# Sequential substitutions in a minibinder against an OmpA family protein

The target was an OmpA family protein from Burkholderiales.

Target sequence: MNTRITLAALVLLATPWLAQAQTVMVYGEGQQPTAQEVADILFRGASEATKLRGQAPINGRSPFALLEQTPTKNPTEASAVSVPVPFDFDSATLNPKARQQLDVIAEGIRLTEGTVKVVVEGHTDAKGSVHYNESLSLRRASAVRNYLVNVKKIPVTQLGVEGKGPHKLLDKSDPYNGSNRRVQFRAG

Starting binder sequence: DLDFFEFFLRLFGFSDETIDFIMRDMRAMIRDDRANGFDDFDFDFYLDDFLNLFFYYYYRYLR

The two are predicted to dock like this:
Amino acid sequence: MNTRITLAALVLLATPWLAQAQTVMVYGEGQQPTAQEVADILFRGASEATKLRGQAPINGRSPFALLEQTPTKNPTEASAVSVPVPFDFDSATLNPKARQQLDVIAEGIRLTEGTVKVVVEGHTDAKGSVHYNESLSLRRASAVRNYLVNVKKIPVTQLGVEGKGPHKLLDKSDPYNGSNRRVQFRAG
Amino acid sequence: DLDFFEFFLRLFGFSDETIDFIMRDMRAMIRDDRANGFDDFDFDFYLDDFLNLFFYYYYRYLR
């Protein structure tokens, strides 16, 4: 057997291990998900969460906690949804534009018919202290979850919240970029 | 209610400073709910928020 063929096989076998990441569908300004896109992404995330839990017991913590996040514009590749919910500075107030985005997310969650536990994650950029950003991100995630429960009537037991502060940057090359300020929805 | 959460934190030996941080965040979330037009306390809501704060500080300061 030619040694060049053996080297190519080794490289191919090693590559999948470097691709362990949570793929996040990023919706930008003027983009809206469809309810079906949200549901499909959440179902995919639930399947991935089940596989990850089978390899490492986490006791209710996210099976995605150790994974890096990779943005995509292709919803068929994603297992989490990122939306740029517009918050004013130091605020968790949901303006009408934020509520419109959340209405679509809620319909997507409803299409899972209660079979997917959904975690709302708040994220910040790296500006300011870590503690401040952890607090603010949790406040924002909680406000989003509470809208989904109180206005969109999603059962509270289907939803969780996490404040991630600046610890899971989407744009690592620019930690202060506004794209890092977002709300994510993933399977629990 | 909030008194139960604070008692639970003291039972686990968190410092007064850490308890103050956690309880301040819990109170802020309640105020945010009121500002958004949500005024009903639901224990299941704040239990999840509390557990997130609890485990975050547990792994940071008590582990």

All structures and binding changes reported here were computed by a model that scores predicted interfaces; none was measured.

## 1. p.Asp40Pro + p.Phe45Leu + p.Asp49Asn

After p.Asp40Pro + p.Phe45Leu + p.Asp49Asn, the binder likely bound much tighter, and this mutant became the current lead. Position 40, in a loop, had no steady target contact before or after. In helix 3, Leu45 kept the contacts of Phe45 with target Arg145, Asn146, Val149 and Val156. Asp49 had paired with target Arg145 by charge and hydrogen-bonded to target Ser142; Asn49 hydrogen-bonded to both. Binder Asp48 gained a salt bridge with Arg145, which may have helped, but the contacts do not explain so large a gain or show which substitution mattered.

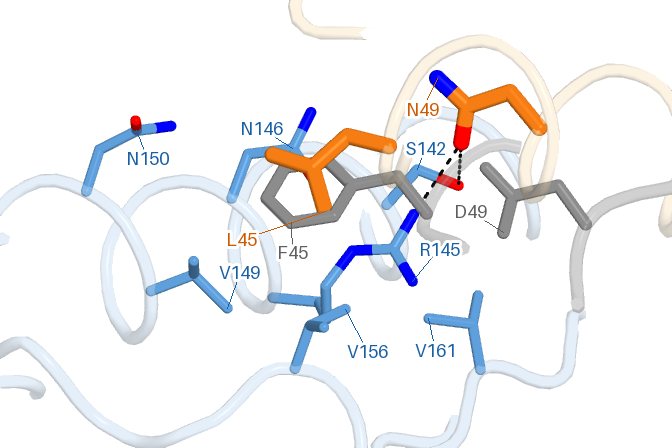
Close-up of p.Phe45Leu and p.Asp49Asn near target Ser142, Arg145, Asn146 and Val149, with the old side chains gray, the new ones orange and target residues blue. Throughout, dashed lines are the polar contacts of just the one model drawn; only those that persist from model to model count as bonds in the text.

## 2. p.Asn36Pro + p.Asp44Glu

With p.Asn36Pro + p.Asp44Glu, the binder was expected to bind far less tightly, so the current lead stood. At the end of helix 2, the Asn36 side chain hydrogen-bonded to the backbone of target Ala92 and Leu94. Asp44, in helix 3, made only a marginal contact with target Val156. The mutant's interface could not be modelled with confidence. Proline's side chain cannot form hydrogen bonds, a plausible reason for the loss, although p.Asp44Glu was not tested separately.

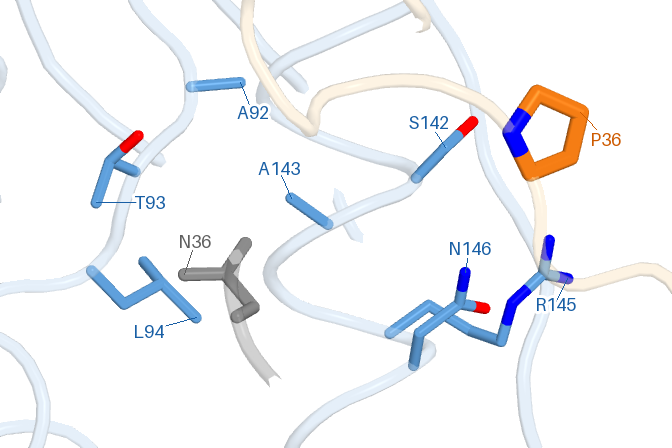
Close-up of p.Asn36Pro, laid onto the earlier design's pose, near target Ala92, Thr93 and Leu94.

## 3. p.Phe38Val + p.Arg60Tyr

With p.Phe38Val + p.Arg60Tyr, the binder may well have bound the target more avidly, and this mutant became the current lead. In the loop after helix 2, the smaller Val38 kept the contacts of Phe38 with target Asn146, Tyr147 and Asn150. In helix 3, Arg60 had formed a salt bridge with target Glu134, whereas Tyr60 only grazed that residue. Nearby, the backbone of binder Asp39 gained a hydrogen bond to Asn150, and binder Tyr56 came to rest against target His131. These new contacts perhaps outweighed the lost salt bridge; the two substitutions cannot be separated.

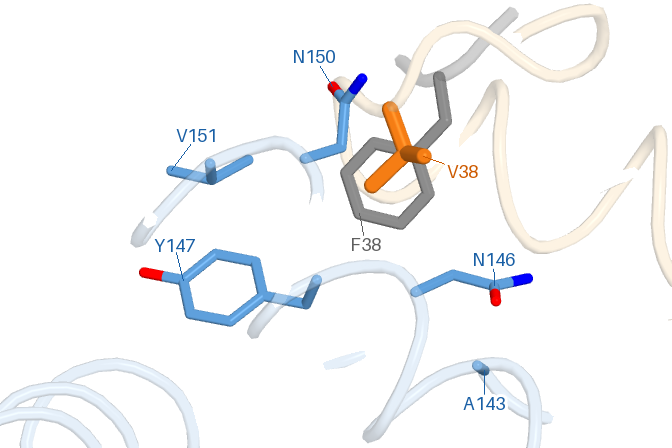
Close-up of p.Phe38Val near target Asn146, Tyr147, Asn150 and Val151.

## 4. p.Phe21Met + p.Leu45Met

Looking at p.Phe21Met + p.Leu45Met, the predicted binding verdict was neutral, and the current lead was kept. Phe21, in helix 2, had no steady contact, and Met21 merely brushed target His131. In helix 3, Leu45 lay against target Arg145, Asn146 and Val149; Met45 kept the last two. Both position 45 side chains are flexible and nonpolar, which may be why the exchange was tolerated.

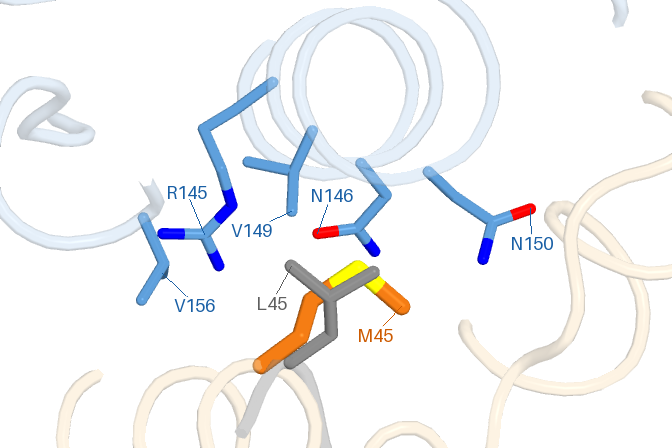
Close-up of p.Leu45Met near target Arg145, Asn146 and Val149.

## 5. p.Gly37His + p.Leu45Ile + p.Asn49Arg

Relative to the current lead, p.Gly37His + p.Leu45Ile + p.Asn49Arg was predicted to make the binder a much poorer binder of the target, and it was not carried forward. Gly37, in the loop, touched target Asn150 and Val151 only lightly. Leu45 lined target Arg145, Asn146 and Val149, and Asn49 hydrogen-bonded to Arg145. No reliable interface was predicted for the mutant. Arg49 would have set a positive charge near the like-charged Arg145, one possible cause among three simultaneous changes.

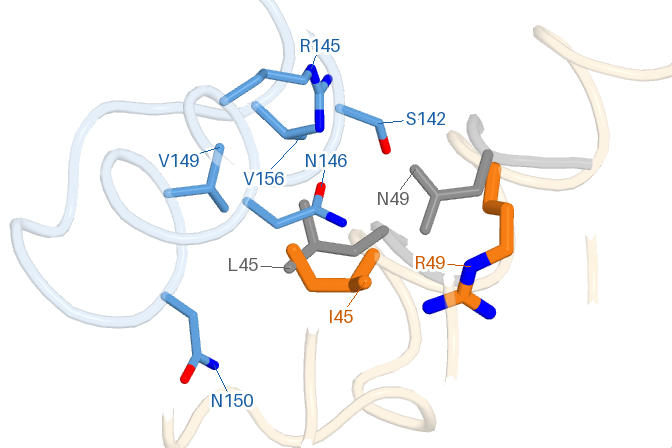
Close-up of p.Leu45Ile and p.Asn49Arg near target Ser142, Arg145, Asn146 and Val149.

## 6. p.Asn36Trp + p.Asp39Ser + p.Asp44Trp

Relative to the current lead, p.Asn36Trp + p.Asp39Ser + p.Asp44Trp seemed, by prediction, to strongly disfavor complex formation with the target, and the lead stayed in place. Asn36 held the backbone of target Ala92 and Leu94, the backbone of loop residue Asp39 held target Asn150, and Asp44 lay against target Val156. The model gave no dependable view of the new contacts. Trp36 is much larger than asparagine and lacks its amide, which may have cost the hydrogen bonds, but the other two substitutions could also have contributed.

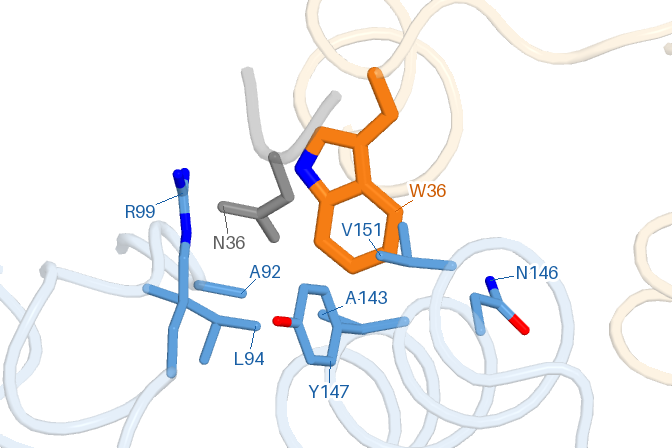
Close-up of p.Asn36Trp, laid onto the earlier design's pose, near target Ala92, Leu94, Arg99 and Asn146.

## 7. p.Asp25Gly + p.Asn49Asp

After p.Asp25Gly + p.Asn49Asp, the binder likely bound far more loosely, leaving the current lead unchanged. In helix 2, Asp25 had hydrogen-bonded to target Ser135; Gly25, with no side chain to offer, made no steady contact. Asp49, by contrast, gained a salt bridge with target Arg145 and hydrogen bonds to target Ser142 and Asn146. The loss at position 25 may therefore have weighed more, though the pair was never split.

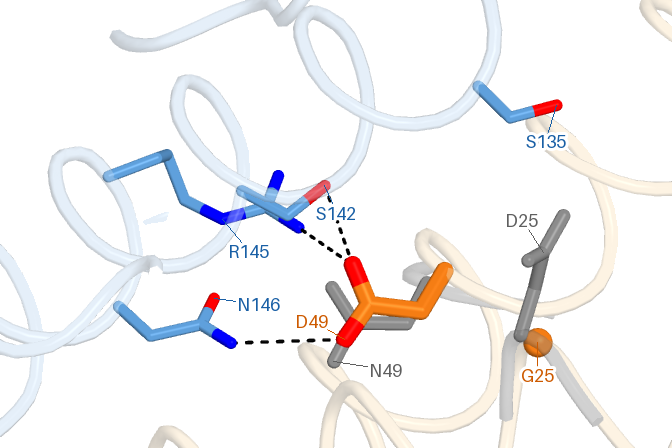
Close-up of p.Asp25Gly and p.Asn49Asp near target Ser135, Ser142, Arg145 and Asn146.

## 8. p.Asp33Leu + p.Tyr61Phe

With p.Asp33Leu + p.Tyr61Phe, the binder was expected to bind far less tightly, and the current lead remained. Asp33, in helix 2, hydrogen-bonded to target Asn146, while Tyr61, in helix 3, had no steady target contact. The mutant's own interface was too uncertain to read. Leucine cannot hydrogen-bond through its side chain, so losing the link to Asn146 is the likelier explanation.

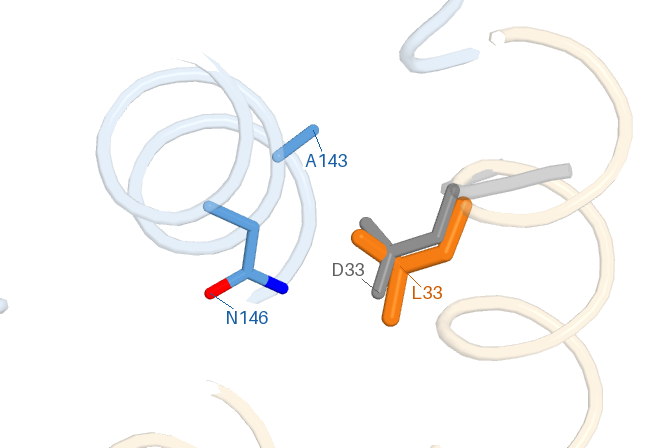
Close-up of p.Asp33Leu, laid onto the earlier design's pose, near target Ala143 and Asn146.

## 9. p.Asn36Ala

With p.Asn36Ala, the binder may well have bound the target far less avidly, and the current lead was retained. Asn36 was hydrogen-bonded to the backbone of target Ala92 and Leu94 and lay against Thr93 and Leu94. No trustworthy pose emerged for the mutant. Because this substitution stood alone, the loss belongs to position 36, and it probably reflects the missing polar amide.

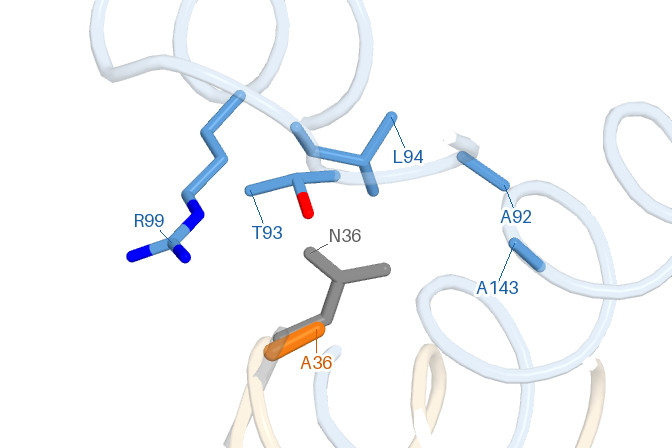
Close-up of p.Asn36Ala, laid onto the earlier design's pose, near target Ala92, Thr93, Leu94 and Arg99.

## 10. p.Asn36Tyr + p.Asn52Arg

Looking at p.Asn36Tyr + p.Asn52Arg, the predicted binding verdict was strongly unfavorable, and the current lead held. Asn36 again supplied the hydrogen bonds to the backbone of target Ala92 and Leu94; Asn52, in helix 3, lay against target Leu138. The replacement contacts could not be assigned confidently. Tyrosine is polar but bulky and has no amide, so it may not have replaced asparagine's bonds; any part played by Arg52 is unresolved.

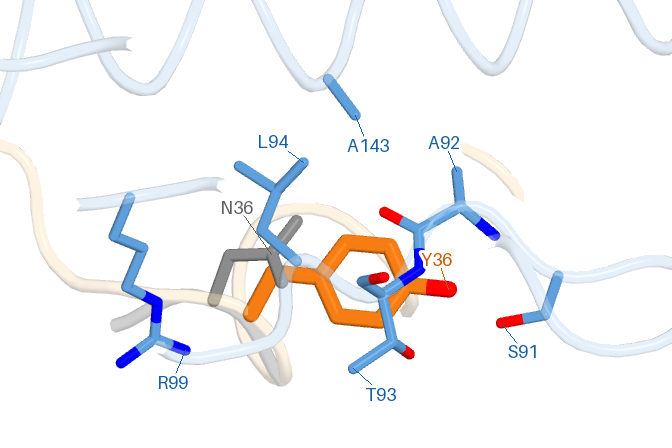
Close-up of p.Asn36Tyr, laid onto the earlier design's pose, near target Ala92, Thr93, Leu94 and Arg99.

## 11. p.Ala28Lys

Relative to the current lead, p.Ala28Lys was predicted to make the binder a better binder of the target, and it became the new lead. In helix 2, Ala28 had only lain against target Arg139. Lys28 kept that contact and added a salt bridge with target Asp90, despite sitting near the like-charged Arg139. Binder Asp25 also gained a salt bridge with Arg139. The added opposite-charge pairs probably outweighed the repulsion.

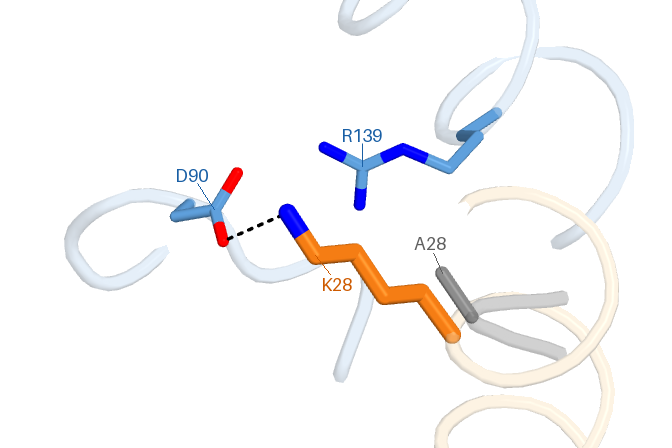
Close-up of p.Ala28Lys near target Asp90 and Arg139.

## 12. p.Asp33Ser + p.Asp39Ser + p.Leu45Tyr

Relative to the current lead, p.Asp33Ser + p.Asp39Ser + p.Leu45Tyr seemed, by prediction, to strongly disfavor complex formation with the target, and it was set aside. Asp33 hydrogen-bonded to target Asn146, the Asp39 backbone to target Asn150, and Leu45 covered target Arg145, Asn146 and Val149. The mutant's contacts were not confidently resolved. Tyr45 is larger and more polar than leucine and may have suited that surface poorly, but the three changes cannot be ranked.

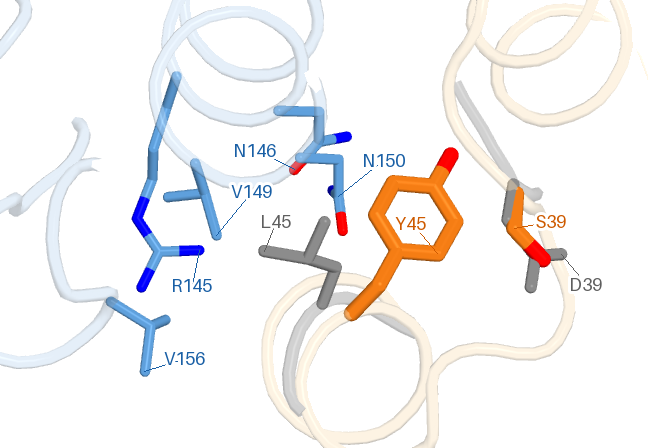
Close-up of p.Asp39Ser and p.Leu45Tyr near target Arg145, Asn146, Val149 and Asn150.

## 13. p.Asp32Thr + p.Arg63Ile

After p.Asp32Thr + p.Arg63Ile, the binder likely bound far more loosely, and the current lead was unchanged. Asp32, in helix 2, had hydrogen-bonded to the backbone of target Ala92; Thr32 still touched Ala92 but without that bond. Arg63, near the chain's end, had formed a salt bridge with target Glu134, and uncharged Ile63 made no steady contact. Losing these two polar links plausibly explains the drop, in unknown shares.

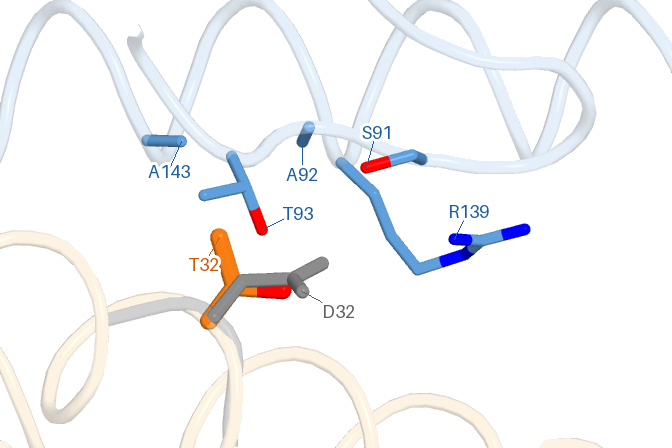
Close-up of p.Asp32Thr near target Ser91, Ala92, Thr93 and Arg139.

## 14. p.Tyr57Arg + p.Tyr60Lys

With p.Tyr57Arg + p.Tyr60Lys, the binder was expected to bind far less tightly, so the current lead was kept. Both helix 3 tyrosines had rested on target His131. Arg57 moved to target Leu138, and Lys60 found no steady partner. The salt bridges of binder Asp25 with Arg139 and Lys28 with Asp90 vanished too. Loss of aromatic contact with His131 may have started the decline.

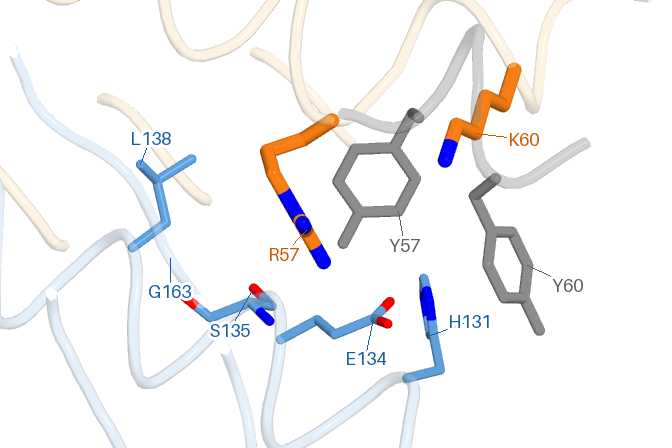
Close-up of p.Tyr57Arg and p.Tyr60Lys near target His131, Glu134, Ser135 and Leu138.

## 15. p.Phe43Ile

With p.Phe43Ile, the binder may well have bound the target just as before, and the current lead was not replaced. Position 43, in helix 3, had no steady target contact with either side chain, consistent with the lack of effect.

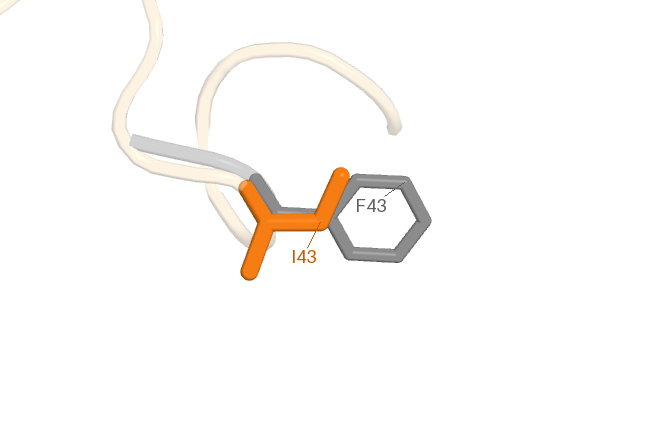
Close-up of p.Phe43Ile, with no target residue close enough to be drawn.

## Overall best design

The best design was the mutant from trial 11, carrying p.Ala28Lys, p.Phe38Val, p.Asp40Pro, p.Phe45Leu, p.Asp49Asn and p.Arg60Tyr. It was predicted to bind far better than the starting binder.

Best binder sequence: DLDFFEFFLRLFGFSDETIDFIMRDMRKMIRDDRANGVDPFDFDLYLDNFLNLFFYYYYYYLR

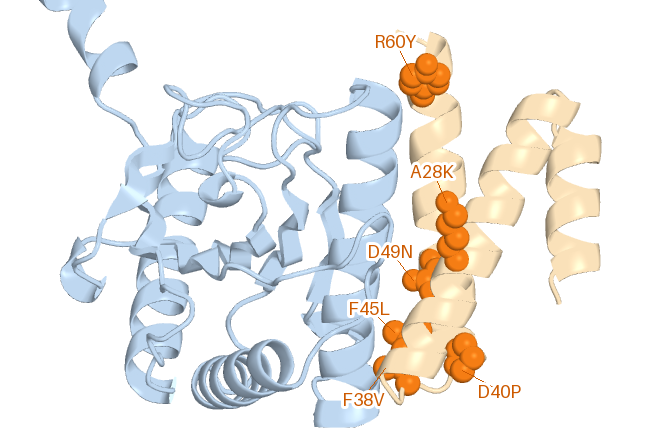
The whole complex, with the target pale blue, the binder pale orange and the side chains that differ from the start shown as orange spheres.

## What this target wants from a binder

The predictions most clearly favor asparagine at binder position 36, facing the backbone of target Ala92 and Leu94: alanine alone was costly, and proline, tryptophan and tyrosine all appeared in losing mutants. Lysine at 28 is the other lesson isolated by a single substitution, pairing with target Asp90.

Elsewhere the evidence is shared between substitutions. Acidic residues at 25, 32 and 33 appear worth keeping for target Ser135 and Arg139, Ala92, and Asn146, respectively. Position 45 favors a flexible nonpolar side chain, leucine or methionine, against target Asn146 and Val149; isoleucine and tyrosine appeared only in losing combinations. A small nonpolar valine suits position 38. Asparagine at 49 serves target Arg145, while arginine there risks repulsion; aspartate made good contacts, so its verdict remains open. Tyrosines at 57 and 60 suit target His131, and arginine at 63 suits target Glu134.

The predictions therefore advise against removing polar groups that face the target's loop at 90 to 94, or trading the tyrosines near His131 for positive charges. Position 43 appears free to vary, at least between phenylalanine and isoleucine.